# Mutations in a nanobody designed against a Mycobacteriales glutaredoxin family protein

Target, a glutaredoxin family protein from Mycobacteriales: MPEITVYGRPGCGQCLATTQHLTRRGVPHAYVDVSADPAGVEVVTSLGYQALPVVVAGDVHWSGYRHTRLQRLAEIHATCPDLAVLEPAAIDYLAGDPDA

Starting nanobody, numbered sequentially along its chain: QVQLVESGGGSVQAGGSLRLSCAASGNTFHIKTMGWFRQGPGKEREGVASIRRSYGTTYYTDSVKGRFTISQDNAKNTIYLQMNSLKPEDTAMYFCAGGPLARPRPLTTSHVLYWGRGTQVTVSS

Folding the sequences together gives this model.
């Protein structure tokens, strides 16, 4: 299973932008269509989100298209594919969202 | 309709051992980490140990390191908790938990997606 999951729905432009960004960077990810997978809705709502896309990468998660965070995720994944064991500095780098 | 079913709880004397099991059924795709929490009398539920399903990476709270071992059998969708050198302070209801995050650090109840009903562990002095 890929370490990164994108939760989205049909007709969602930010969902497409998110998956296209990861694909261009060569970052393996799973895509879950929440309209076809009720458990996907449970994940998104349990994390406190009401909007898509939602990206889950290890213990870090966010909603929306976040260009800089996706760039940082690709950098981190290239050097540490097991996102569960990221150093605290890498977690801070990934979660520090200048797009906000 | 994911279900987590614990077994293996019971009563033992201090210094004894118990082995807990938790079997997961249903669509487990969204469960990236499984683990154990416990809740003692009058206390909040606290994380004990967790295991990342893909890489097998484990985490233990400090009070159980060296005494407890979490393991998994992915063919059976089951995790285990081997509890050795049990102390009276380990007395608690032990809950299996599963969630969508890779939780390599302090276990919290936030973002646990599925809970088991719990199994009691009682350690007498």
């Amino acid at each position: 299973m890929p370490e990164i999951t994108v939760y989205g729905r049909p007709g969602c432009g930010q969902c497409l932008a998110t998956t296209q960004h990861l694909t261009r960077r060569g970052v393996p990810h799973a895509y879950v269509d929440v309209s076809a997978d009720p458990a996907g809705v449970e994940v998104v709502t349990s994390l406190g989100y009401q909007a898509l896309p939602v990206v889950v990468a290890g213990d870090v998660h966010w909603s929306g298209y976040r260009h800089t965070r996706l760039q940082r995720l690709a950098e981190i994944h290239a050097t540490c594919p097991d996102l569960a064991v990221l150093e605290p500095a890498a977690i801070d780098y990934l979660a520090g969202d200048p797009d906000a | 309709q994911v279900q987590l079913v614990e077994s293996g709880g019971g009563s033992v004397q201090a210094g004894g051992s118990l082995r807990l099991s938790c079997a997961a059924s249903g669509n487990t795709f969204h469960i990236k980490t499984m683990g154990w929490f416990r809740q003692g009398p009058g206390k909040e539920r606290e994380g004990v140990a967790s295991i990342r399903r893909s890489y097998g990476t484990t985490y233990y709270t400090d009070s159980v390191k060296g005494r407890f071992t979490i393991s998994q059998d992915n063919a059976k969708n089951t995790i285990y908790l081997q509890m050795n050198s049990l102390k009276p302070e380990d007395t608690a209801m032990y809950f299996c938990a599963g969630g969508p995050l890779a939780r390599p650090r302090p276990l919290t109840t936030s973002h646990v997606l599925y809970w088991g009903r719990g199994t009691q562990v009682t350690v007498s002095s």

All structures and binding effects are computed, not measured, and may be mistaken.

## 1. Positions 55 and 101

The predicted effect on binding of Y to D at position 55 and L to I at position 101 is strongly detrimental. In the starting binder, Y55 in CDR2 rests against target E3 and D82, and L101 in CDR3 against target L47 and H61. The variant cannot be placed reliably on the target. Aspartate may be repelled by the two acidic residues, but neither mutation is tested alone. The starting design remains the parent sequence.

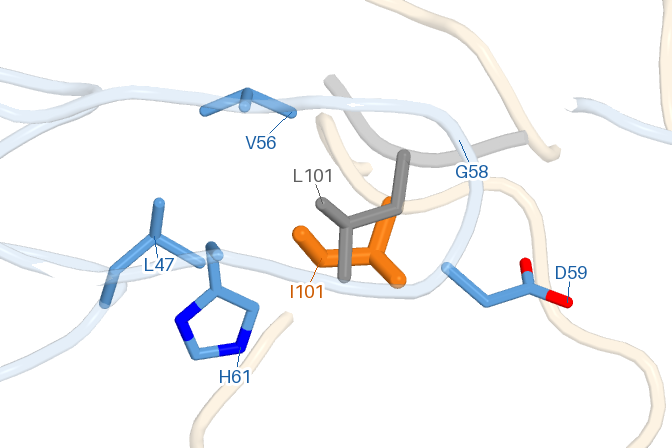
L to I at position 101 near target L47, D59 and H61, with the old side chain gray, the new one orange and target residues blue. Only one of the repeated predictions is pictured each time, with dashes for its possible hydrogen bonds; only those that persist from model to model count as bonds in the text.

## 2. Positions 55, 102 and 103

What Y to H at position 55, A to N at position 102 and R to N at position 103 produce is weaker predicted binding. Binder H55 replaces T57 as a hydrogen-bond partner of target D82, and binder N103 lies against target D59. Binder N102 bonds to target E3 but loses alanine's backbone pairing with target G58, one possible cause of the decline. The parent sequence is retained.

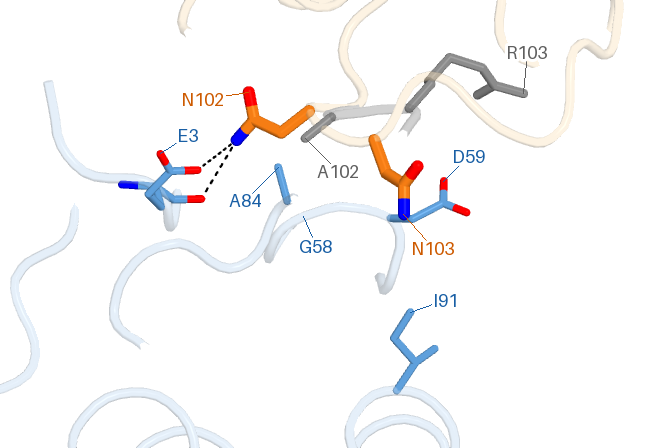
A to N at position 102 and R to N at position 103, with target E3, G58 and D59.

## 3. Positions 32 and 105

The model indicates that K to R at position 32 with R to Y at position 105 leaves binding about the same. Binder R32 gains hydrogen bonds to target T5 and the P2 backbone, while binder Y105 makes no lasting contact. Losses elsewhere, including the bond from binder T57 to target D82, may offset the gain. Neither mutation is kept.

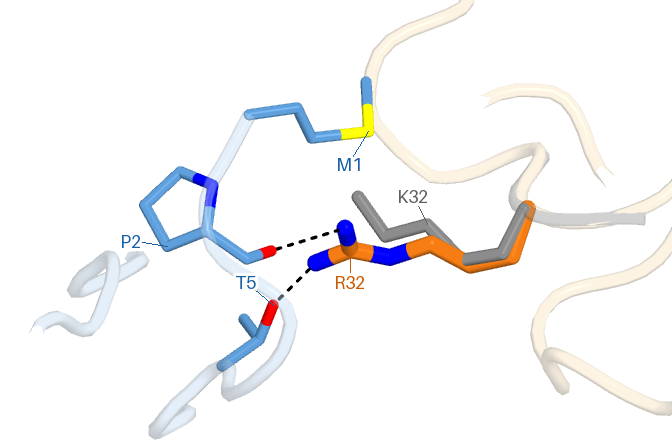
K to R at position 32, with target M1, P2 and T5.

## 4. Position 113

Checked in silico, L to T at position 113 looks like an improvement. This CDR3 residue still sits against E42 and V43 on a target helix, and now hydrogen bonds to target S46. Threonine's methyl and hydroxyl groups plausibly suit this partly polar surface. In CDR1, binder N27 also gains a bond to target D37. This variant becomes the parent sequence.

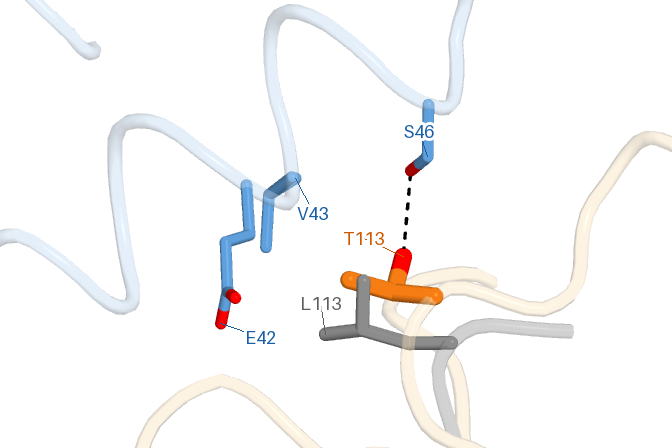
L to T at position 113, with target E42, V43 and S46.

## 5. Position 32

The computed effect of K to R at position 32 on binding is roughly neutral. Lysine has no stable partner, whereas arginine touches target M1 and E3 and hydrogen bonds to target T5 and the P2 backbone. The added contacts bring no evident benefit, perhaps because ordering a long, well-solvated side chain has a cost. The parent sequence stands.

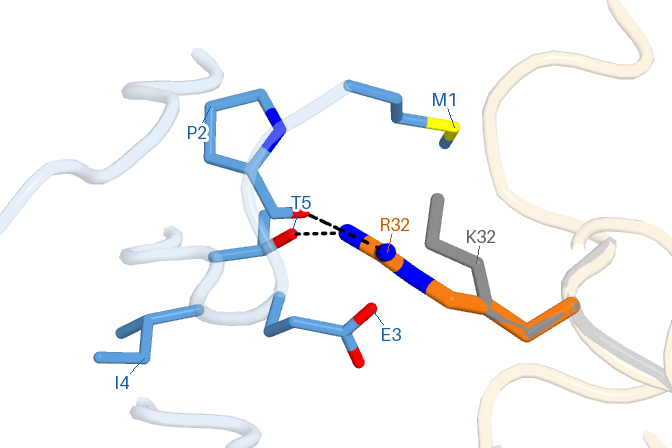
K to R at position 32, with target M1, P2, E3 and T5.

## 6. Positions 100 and 102

Together, P to F at position 100 and A to V at position 102 produce much weaker predicted binding. In the parent sequence, P100 lies on target V43 and L47, and the A102 backbone bonds to target G58 and D59. No dependable complex emerges for the variant. Larger side chains may crowd this part of CDR3, or losing proline may loosen the loop. Both mutations are dropped.

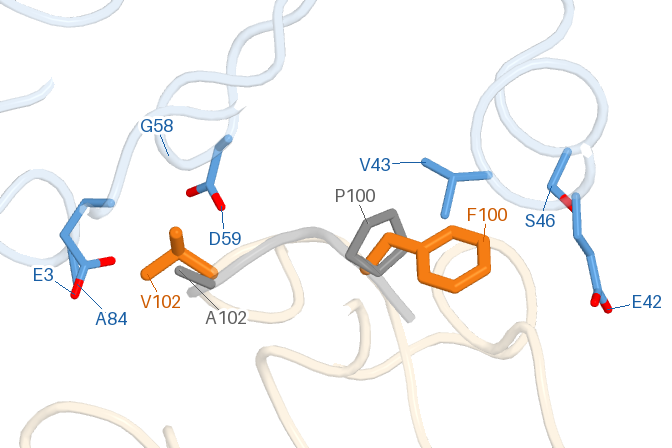
P to F at position 100 and A to V at position 102, with target V43, G58 and D59.

## 7. Positions 55, 105 and 114

According to the model, Y to Q at position 55, R to M at position 105 and Y to Q at position 114 greatly weaken the interface. Beforehand, binder Y55 contacts target D82, binder Y114 contacts target A39 and E42, and binder R105 has no regular partner. Removing two aromatic rings may cost packing, but the variant's placement is too uncertain to confirm this. The parent sequence is unchanged.

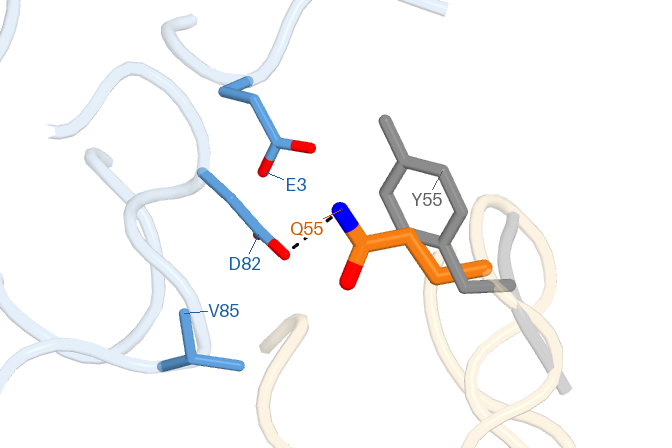
Y to Q at position 55, with target E3, D82 and V85.

## 8. Positions 109, 110 and 113

Assessed computationally, T to G at position 109, S to A at position 110 and T to L at position 113 look like a downgrade. Binder positions 109 and 110 have little or no target contact in either form. Leucine still meets target E42 and V43 but cannot hydrogen bond to target S46, making it the likeliest cause. The variant is set aside.

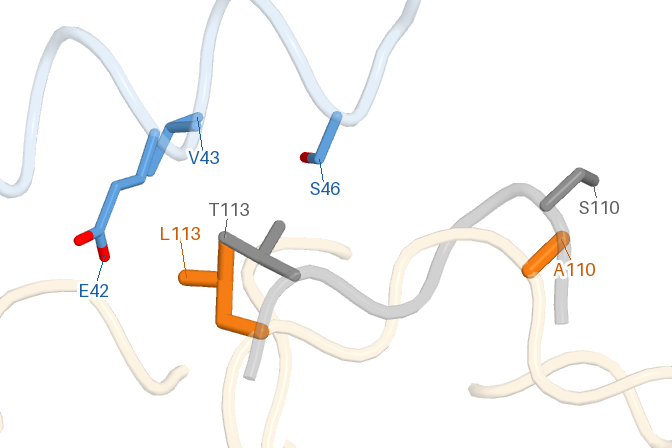
T to L at position 113 and S to A at position 110, with target E42, V43 and S46.

## 9. Positions 27, 105 and 113

The modelled effect of N to R at position 27, R to S at position 105 and T to V at position 113 is strongly detrimental. Binder R27 replaces a hydrogen bond to target D37 with a salt bridge, and position 105 stays unengaged. Valine preserves threonine's shape and packing but lacks the hydroxyl that bonds to target S46. That loss may contribute, although this variant does not isolate it. Nothing is carried forward.

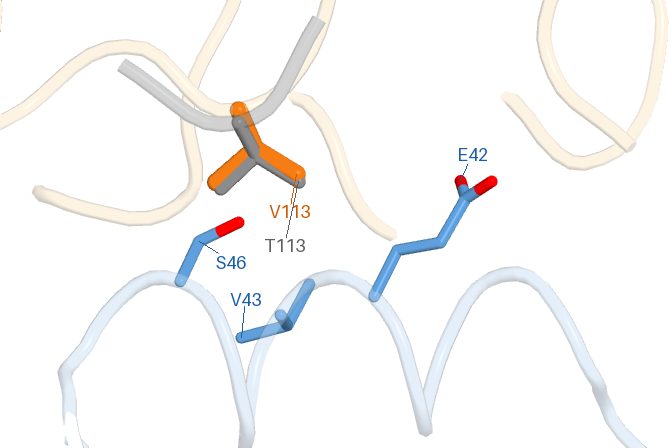
T to V at position 113, with target E42, V43 and S46.

## 10. Positions 30 and 110

What H to F at position 30 and S to Q at position 110 yield is far weaker computed binding. Binder H30 nestles among target Y7, V32, A39 and V43, hydrogen bonding to target Y7, D37 and the G40 backbone. Binder S110 only grazes target S46. The variant has no trustworthy bound structure, but phenylalanine's lack of ring nitrogens for those bonds is a plausible explanation. The parent sequence is retained.

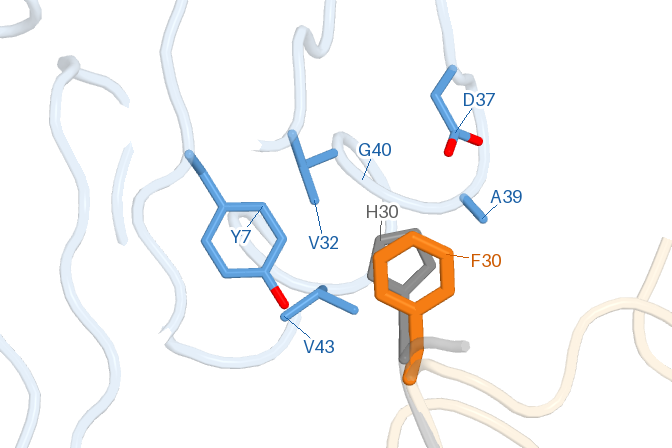
H to F at position 30, with target Y7, V32, D37 and V43.

## 11. Positions 32, 106 and 114

The model suggests that K to R at position 32, P to E at position 106 and Y to F at position 114 strengthen the interface. Binder R32 again engages target M1, P2 and T5, and binder E106 newly reaches target D59. Binder F114 gives up a hydrogen bond to the target A39 backbone and lies against both A39 and E42. Because the arginine alone is neutral, the gain probably involves one or both of the other mutations. All three enter the parent sequence.

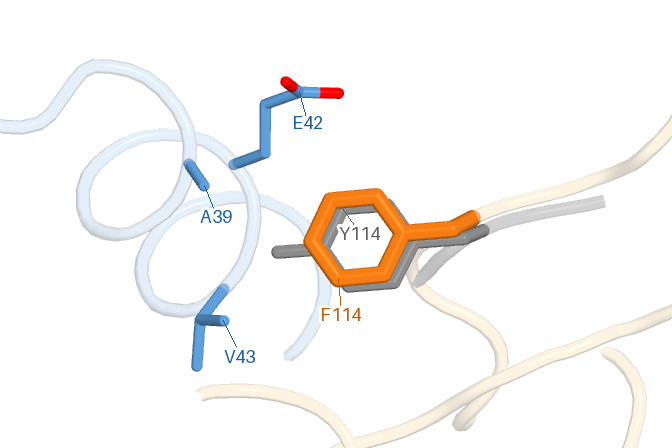
Y to F at position 114, with target A39, E42 and V43.

## 12. Positions 52 and 111

Examined in silico, R to Q at position 52 with H to L at position 111 appears to reduce binding. Binder R52 forms salt bridges with target E3 and D82, whereas uncharged glutamine merely brushes target A84. Position 111 loses only a marginal contact with target L47, so the missing charge is the more likely cause. Neither mutation is kept.

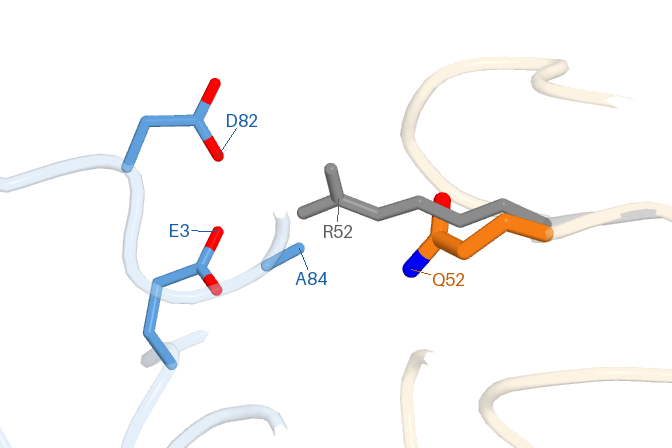
R to Q at position 52, with target E3, D82 and A84.

## 13. Position 27

The predicted effect of N to K at position 27 is about neutral. Lysine stays against target D37 without asparagine's hydrogen bond, and binder H30 loses its bond to target Y7. These bonds may be dispensable, or new packing by binder R32 and F114 may compensate. The parent sequence keeps asparagine.

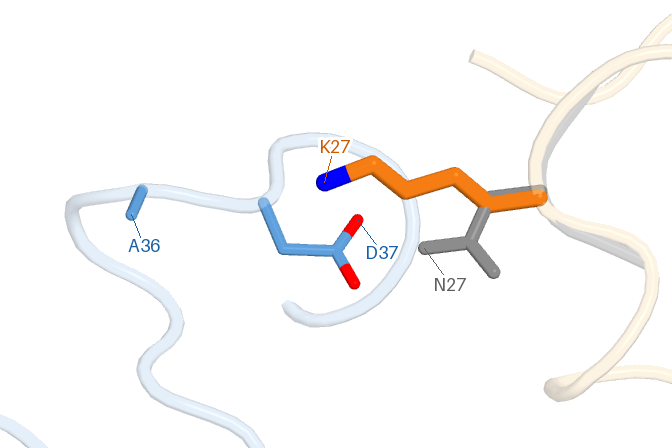
N to K at position 27, with target A36 and D37.

## 14. Position 103

What R to W at position 103 produces is weaker modelled binding. Arginine forms a salt bridge with target D59 and hydrogen bonds to the backbone of target A84 and L86. Tryptophan retains only the main-chain bond to D59, and binder A102 loses its backbone pairing with target G58. A bulky, uncharged ring seems poorly suited to bridging these target loops. The mutation is dropped.

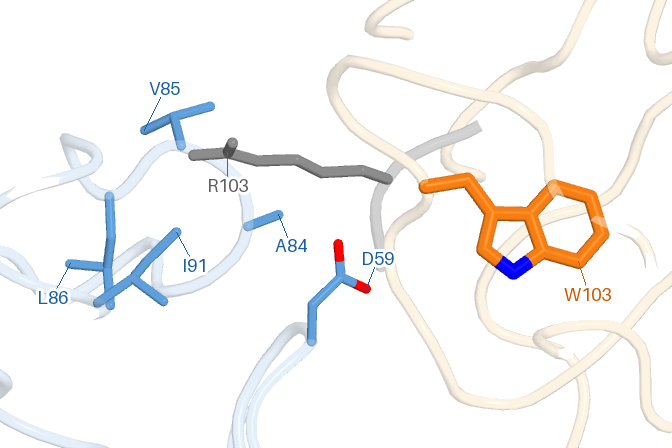
R to W at position 103, with target D59, A84 and L86.

## 15. Positions 55 and 106

In the model, Y to R at position 55 with E to S at position 106 strengthens the interface. Binder S106 hydrogen bonds to target D59, where glutamate places one negative charge against another. Binder R55, like the tyrosine it replaces, only skims target D82, but adds positive charge near it. Either mutation could improve the match to this acidic surface, and their contributions are not separated. This variant becomes the parent sequence.

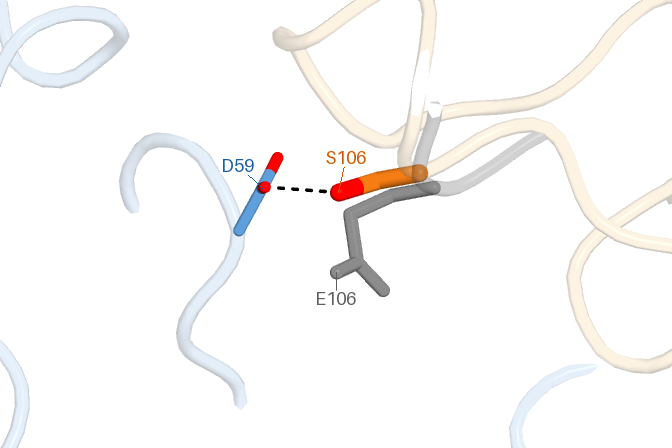
E to S at position 106, with target D59.

## 16. Position 113

Checked computationally, T to L at position 113 looks like a large downgrade. Leucine keeps contact with target E42 and V43 but loses the hydrogen bond to target S46. Binder F114 also leaves target A39 and E42, and binder N27 loses its bond to target D37, suggesting that threonine helps seat more of the interface. The parent sequence keeps threonine.

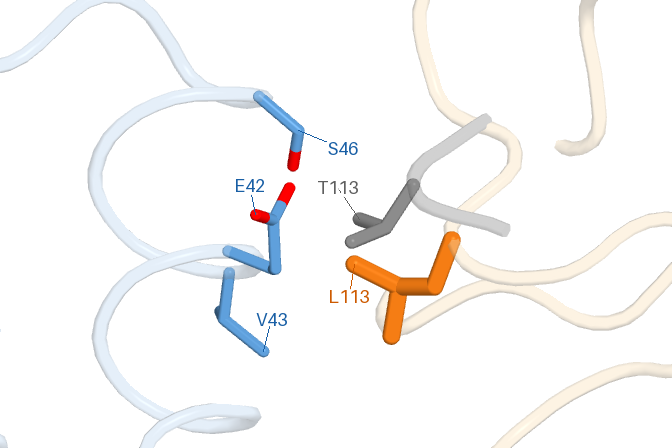
T to L at position 113, with target E42, V43 and S46.

## Final design and target preferences

The best design is variant 15, with a confidently modelled interface and far better predicted binding than the start. Its net mutations are K to R at position 32, Y to R at position 55, P to S at position 106, L to T at position 113 and Y to F at position 114.

Final sequence: QVQLVESGGGSVQAGGSLRLSCAASGNTFHIRTMGWFRQGPGKEREGVASIRRSRGTTYYTDSVKGRFTISQDNAKNTIYLQMNSLKPEDTAMYFCAGGPLARPRSLTTSHVTFWGRGTQVTVSS

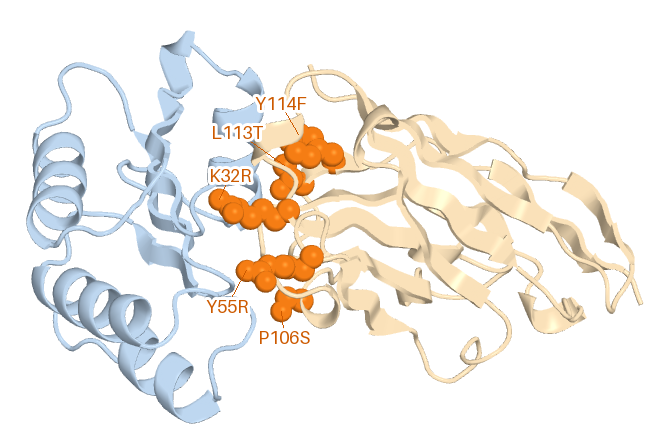
The final complex, with the target pale blue, the binder pale orange and side chains that differ from the start as orange spheres.

The predictions most clearly favor threonine at binder position 113, where a small side chain can pack against the target helix and hydrogen bond to target S46. They also favor arginine over tryptophan at position 103, between target D59 and the A84 to L86 backbone.

Other preferences are inferred from combined mutations. The acidic target surface appears to suit arginine at binder position 52, facing target E3 and D82, arginine nearby at 55, and an uncharged hydrogen-bond donor at 106, facing target D59. Histidine at binder position 30 supplies both packing and polar bonds, phenylalanine at 114 covers target A39 and E42, and compact residues at 100 and 102 appear to let the CDR3 backbone pair with target G58.

The predictions argue against purely hydrophobic replacements at binder positions 30 and 113, added bulk at 100 and 102, loss of positive charge at 52 or 103, and an acidic residue at 55. Extra contacts alone, as at position 32, do not ensure better predicted binding.